The site on UPF0225 protein DCD74_05810, a bacterial protein, posed a mixed chemical problem. Aromatic and aliphatic side chains lay beside several acidic groups and the exposed backbone of a loop, so a binder had to cover nonpolar surface without leaving polar groups stranded. A series of nanobody variants was ranked against this site, each compared with the best so far, called the working design. All structures and binding outcomes were computed by a model, and none was measured.

Target sequence: MTTDTCPCGTNHPYATCCGPLNAGTPAADAEALMRSRYSAYVLEDADYLRTSWHPSTRPASLAFEGPVKWLRLKVLAHRRIDDDHAEVDFVARFIERGRHGELRERSRFVREGGRWFYVDGDVG

Starting nanobody: QVQLQESGGGLVQAGGSLRLSCTTSGFISRIYRLSWFRQAPGEEREFVGAILGSRHLLDYADSVKGRFTISRDNAKNTFYLQMNSLKTEDTAVYYCAARFSKSGSGRGYADYWGQGTQVTVSS

Computed backbone of the complex, before any changes:
Amino acid sequence: MTTDTCPCGTNHPYATCCGPLNAGTPAADAEALMRSRYSAYVLEDADYLRTSWHPSTRPASLAFEGPVKWLRLKVLAHRRIDDDHAEVDFVARFIERGRHGELRERSRFVREGGRWFYVDGDVG
Amino acid sequence: QVQLQESGGGLVQAGGSLRLSCTTSGFISRIYRLSWFRQAPGEEREFVGAILGSRHLLDYADSVKGRFTISRDNAKNTFYLQMNSLKTEDTAVYYCAARFSKSGSGRGYADYWGQGTQVTVSS
Repeated sequence: MTTDTCPCGTNHPYATCCGPLNAGTPAADAEALMRSRYSAYVLEDADYLRTSWHPSTRPASLAFEGPVKWLRLKVLAHRRIDDDHAEVDFVARFIERGRHGELRERSRFVREGGRWFYVDGDVG
Repeated sequence: QVQLQESGGGLVQAGGSLRLSCTTSGFISRIYRLSWFRQAPGEEREFVGAILGSRHLLDYADSVKGRFTISRDNAKNTFYLQMNSLKTEDTAVYYCAARFSKSGSGRGYADYWGQGTQVTVSS
């Protein structure tokens, strides 16, 4: 990823949007973390996906099922439950073997030690 | 609600291969996680691997990584475990399992389980 617009659907360059987060800067809130994780799916950054996953639900080892092309992320809602718990609703659209599909999820996030982690979610 | 049925088990020599299938009654793309587990006699059920379908992610236990491959065919609502380089310690009953996302559930949780299929690896 270079000077291109961030995959997460903001109108900002990757380098000033998800890039710093993917490089280790803590996300300011759950939505920022969720967007950075989406960018990691697009970039196939397994290490970022694993380290941003809460240990209680983290996959043991993580591989990408391919081929898939992620097309667009749309954030539908961001609910802060309290200082350390939040939910983010989103839709992510993709193409797999010439067919369109989508991931819809209400994702749950927790903050521990000053960092947000993805826990799990309800897939629609 | 979701029914799971495994097939493809059998007897194979060490170093050989088998492919297990799990047919689901629901759409695979709507299930949060489809998993393979195994249980040898007198042992606890053990996670083998999973596909997080809508996310296009695969998760493998360390003991099988590089030897086992998970795949799917959405049109057939079928989920596969390709087992290569089999070892005698892979002998177990293999179960497929499905999880719909629920709060507070870990990697070993599933809502629905298949009946199991025996895999026996001889030396």

Residues are numbered sequentially along each chain, not by an antibody scheme. The starting nanobody engaged the target mainly through CDR2, with further contacts from CDR3 and the framework.

The first design carried S54->A in CDR2, and computed binding stayed about the same. Serine had rested against target L103, whereas alanine only grazed target W70, L103 and V123. The hydroxyl apparently contributed little, and the starting sequence remained the working design.

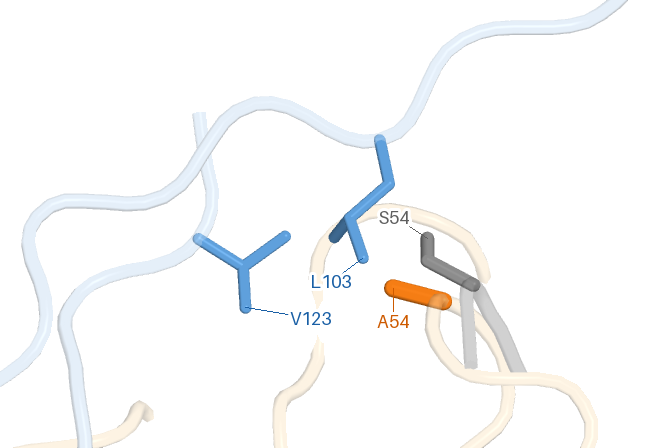
S54->A is shown near target L103 and V123, with the old side chain gray, the new one orange and target residues blue. Each close-up shows one of several predicted models, with close polar atoms joined by dashes; the text goes by what most predictions agree on, which may be fewer bonds.

S103->I, in CDR3, left predicted affinity essentially unchanged. Serine had only skirted target R108 and D120, and isoleucine packed against D120. Elsewhere, binder S54 left target L103 and binder S101 lost its hydrogen bond to the backbone of target G121, which may have offset the added packing.

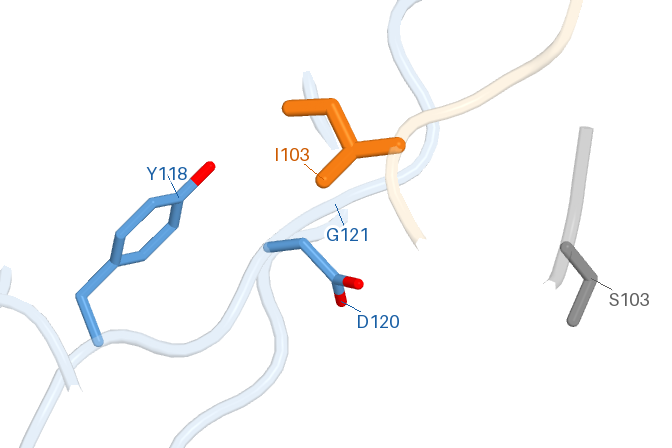
S103->I is shown with target Y118, D120 and G121, the old binder laid onto the new pose.

Combining D59->M in CDR2 with S101->D in CDR3 was predicted to weaken binding. Binder D59 had hydrogen-bonded to the backbone of target A60 and S61, and binder S101 to that of target G121. The variant could not be placed reliably. Methionine cannot reproduce those aspartate bonds, and a new carboxylate near target D120 and D122 could be repelled, so either edit may have been responsible.

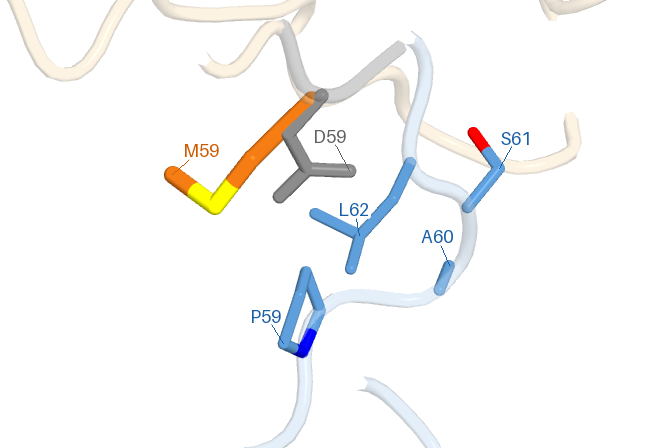
D59->M is shown beside target P59, A60, S61 and L62.

With S103->E in CDR3, the predicted effect was neutral. Glutamate turned a marginal contact with target R108 into a salt bridge, but binder S54 and S101 lost the same contacts as in the isoleucine design. Exposed salt bridges often repay little more than the cost of shedding water. Serine was kept.

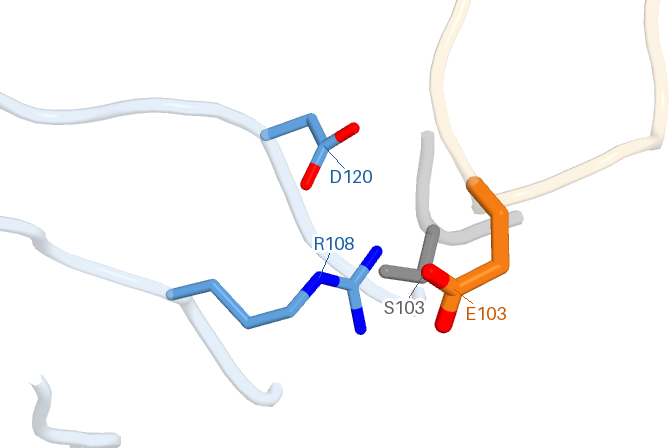
S103->E is shown with target R108 and D120.

The CDR2 edits R55->H and H56->R together made computed binding go up. Binder R55 had formed a salt bridge with target E105 but sat near the like charge of target R37. Histidine there hydrogen-bonded to E105 and still packed against target Y41. At binder position 56, arginine kept the backbone hydrogen bond to target E65 and the packing on target V68 and F94, and added a salt bridge to target E96. Moving the positive charge along by one residue plausibly relieved repulsion while giving it a new partner, although the two contributions were not separated. This became the working design.

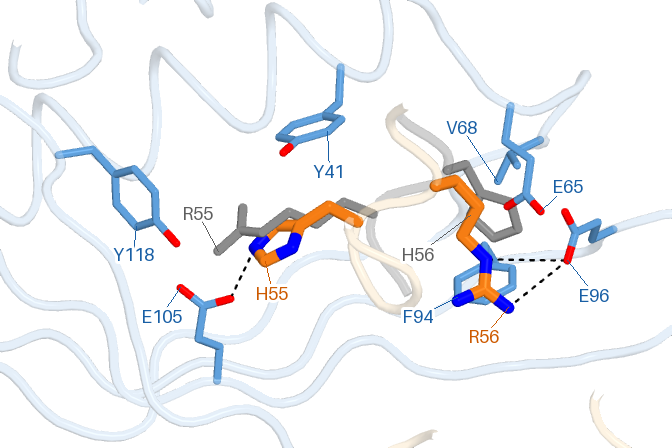
R55->H and H56->R are shown among target Y41, E65, F94, E96, E105 and Y118.

H55->Y with L57->M, both in CDR2, gave a much poorer predicted binder. Tyrosine reached target W53 and Y118 but gave up histidine's hydrogen bond to target E105. Binder L57 had nestled among target Y41, W53, L62 and F64, whereas methionine lost W53 and touched target L49 and A63. Binder Y32 also lost its hydrogen bond to target Y118, and binder I51 its contact with target E65. The longer side chains may have disturbed a close fit despite making new contacts.

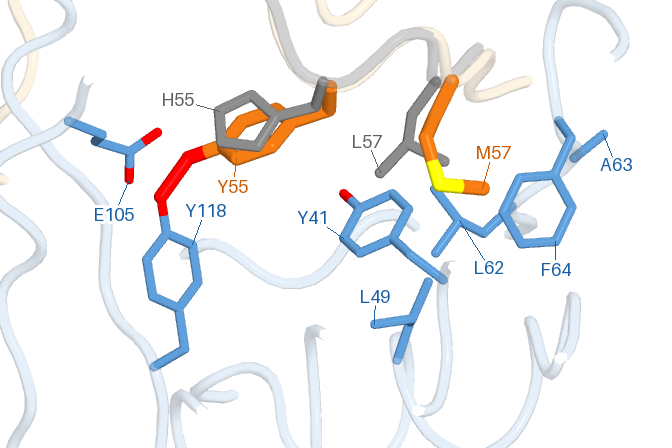
H55->Y and L57->M are shown with target Y41, L49, L62, F64, E105 and Y118.

Predicted affinity was far lower for L57->W in CDR2 paired with R99->H in CDR3. No dependable model of the complex emerged. Tryptophan may have been too bulky for the hydrophobic pocket that leucine occupied, while the second edit removed the arginine that had paired with target D120.

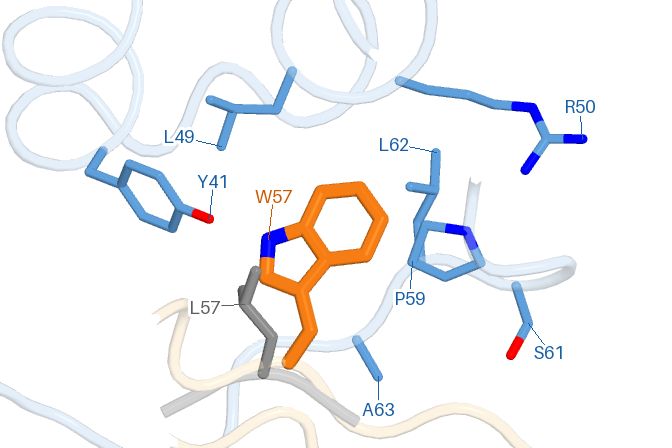
L57->W is shown with target Y41, L49, R50, P59 and L62.

The single CDR2 edit R56->E sent computed binding sharply down. Arginine had lain against target F94 and formed a salt bridge with target E96. The variant's placement was uncertain, but reversing the charge would put a carboxylate near target E65 and E96, making repulsion a likely cause.

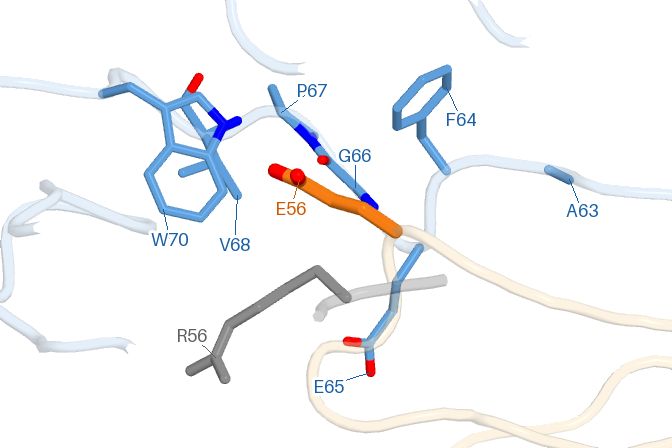
R56->E is shown near target F64, E65, V68 and W70, the variant laid onto the earlier design's pose.

For S29->H in CDR1 together with R56->L in CDR2, the predicted effect was strongly negative. Binder S29 had made no consistent target contact, and the new complex was too uncertain to interpret. Leucine could offer nonpolar packing but no salt bridge to target E96. That loss was a plausible cause, though a cost from the CDR1 edit could not be excluded.

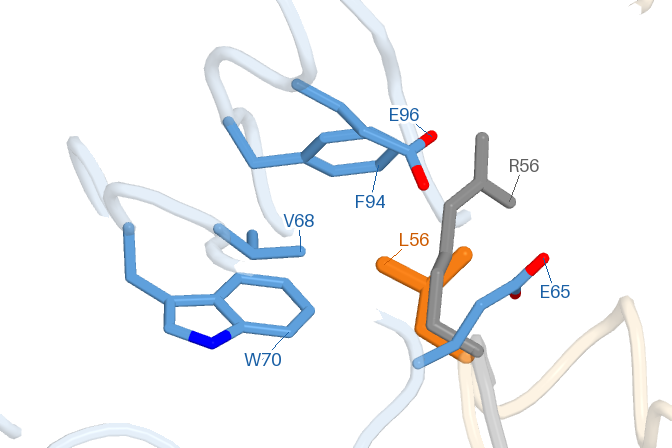
R56->L is shown with target E65, V68, W70, F94 and E96.

S29->I alone, in CDR1, lowered predicted affinity. Neither residue held a steady contact with the target, so the effect appeared indirect. Nearby binder Y32 lost its hydrogen bond to target Y118 and its packing on target D120, and binder D59 lost its bond to the backbone of target A60. Extra packing by binder H55 and R56 evidently did not compensate.

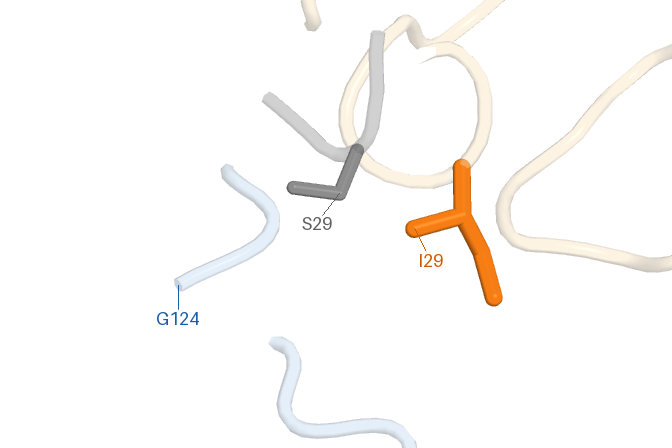
S29->I is shown with target G124.

L52->F, in CDR2, was predicted to strengthen binding. Leucine had touched only target W53, while phenylalanine spanned both W53 and target P59. A flat aromatic ring suits tryptophan and proline surfaces, which probably explained the gain. Binder D59 also added a hydrogen bond to target S61, and the binder's framework R72 packed against target E65. The edit was carried into the working design.

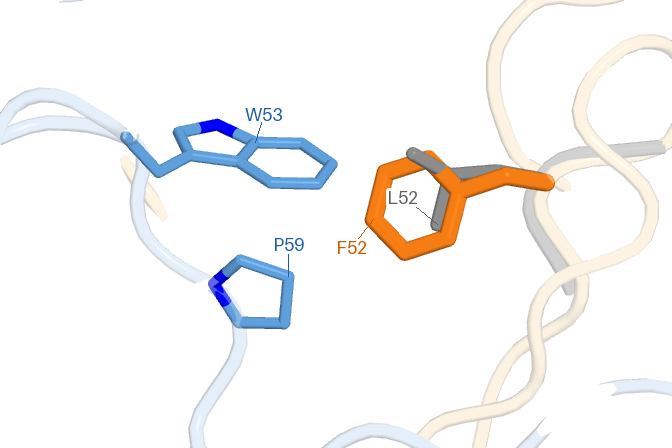
L52->F is shown beside target W53 and P59.

S54->A in CDR2 combined with R99->H in CDR3 produced a better predicted binder. Alanine packed on target V123 as serine had, while histidine lost the salt bridge to target D120 and made no lasting contact. Binder H55 gained packing on target E105 and binder S101 on target D120, although binder R56 left target V68. These contacts did not clearly explain the gain. S54->A had been neutral alone, but in a different background, so neither edit could take sole credit. Both entered the working design.

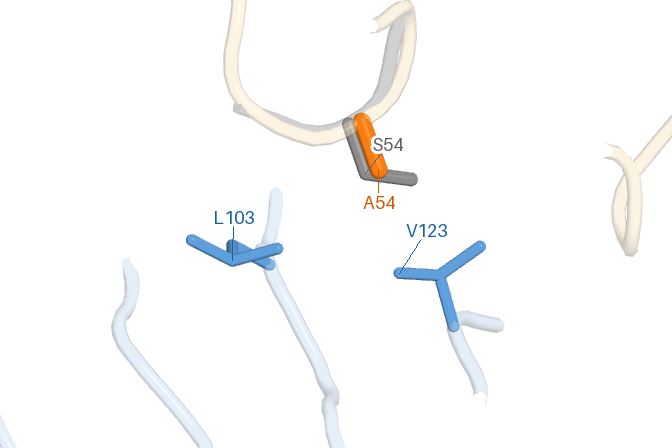
S54->A is shown with target L103 and V123.

Computed binding held roughly level with H55->L in CDR2 and S101->N in CDR3. Leucine traded histidine's side-chain contacts for a backbone hydrogen bond to target Y41. Asparagine merely brushed target D120, where serine had hydrogen-bonded to target R108, G121 and D122. New contacts elsewhere may have compensated, as binder Y32 reached target V123 and binder R56 formed a salt bridge with target E65. The edits were not kept.

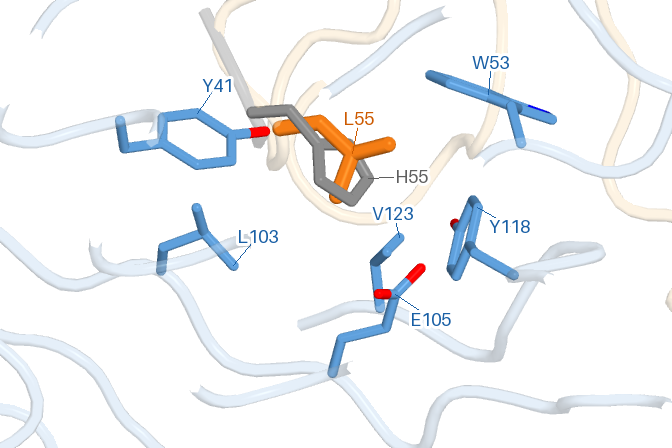
H55->L is shown among target Y41, W53, L103, E105 and Y118.

L58->N in CDR2 with R107->E in CDR3 had a negative predicted effect. Asparagine preserved the backbone hydrogen bond to target A63 but packed on that residue instead of target E65. Binder position 107 stayed peripheral, skimming target S56 rather than target A60. Either the loss of leucine's nonpolar surface or an added negative charge facing an acidic site could have been the cost.

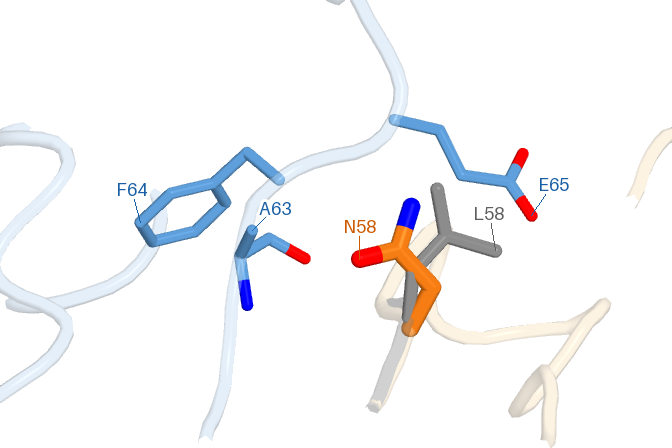
L58->N is shown beside target A63, F64 and E65.

When L57->S in CDR2 was paired with R107->W in CDR3, computed binding went down. Serine retained contact with target L62 but lost target Y41, W53 and F64, while tryptophan gained packing on target T57. An underfilled hydrophobic pocket probably outweighed that addition, although the edits were not tested separately.

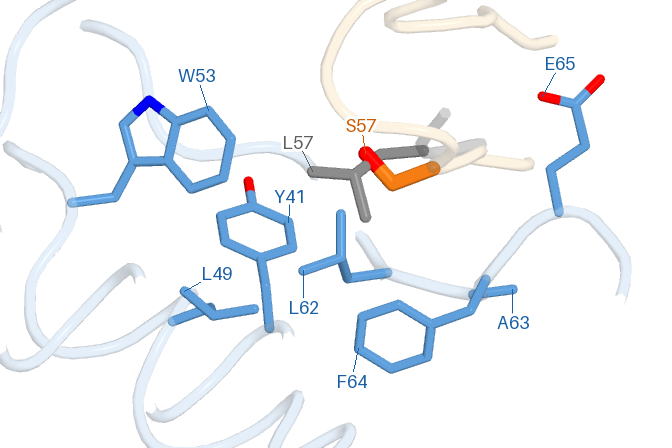
L57->S is shown with target Y41, L49, W53, L62 and F64.

The best design overall carried L52->F, S54->A, R55->H, H56->R and R99->H. Its predicted affinity was far higher than that of the start, and its interface was modelled with confidence.

Final nanobody: QVQLQESGGGLVQAGGSLRLSCTTSGFISRIYRLSWFRQAPGEEREFVGAIFGAHRLLDYADSVKGRFTISRDNAKNTFYLQMNSLKTEDTAVYYCAAHFSKSGSGRGYADYWGQGTQVTVSS

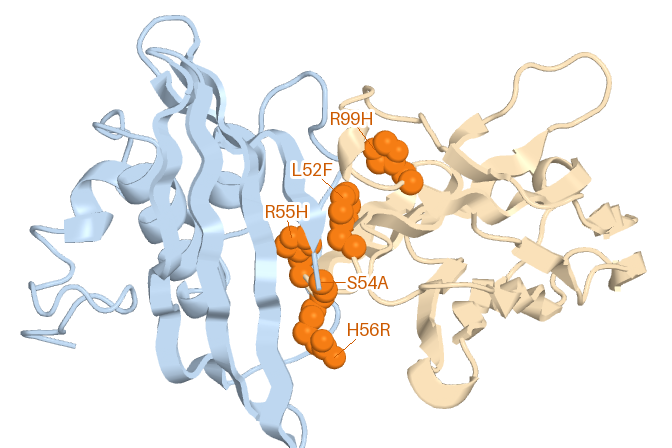
The whole final complex is shown with the target pale blue, the binder pale orange and side chains that differ from the start as orange spheres.

The predictions favored an interface carried by CDR2. On the nonpolar side, they preferred an aromatic ring at binder position 52, against target W53 and P59, and leucine at 57, among target Y41, W53, L62 and F64. Every replacement of that leucine fared worse, though each came with a second edit. On the polar side, they favored arginine at binder position 56, near target E96, beside a largely neutral, medium-sized residue at 55. Binder L58, D59 and Y60 held the target loop through hydrogen bonds to its S61 and A63, supported by binder Y32 at target Y118 and binder R72 at target E65. A small residue sufficed at binder position 54, position 103 tolerated varied chemistry, and position 99 did not need a salt bridge. The predictions argued most directly against an acid at binder position 56 and isoleucine at 29, and more tentatively against tyrosine at 55 or replacing L57, L58 or D59.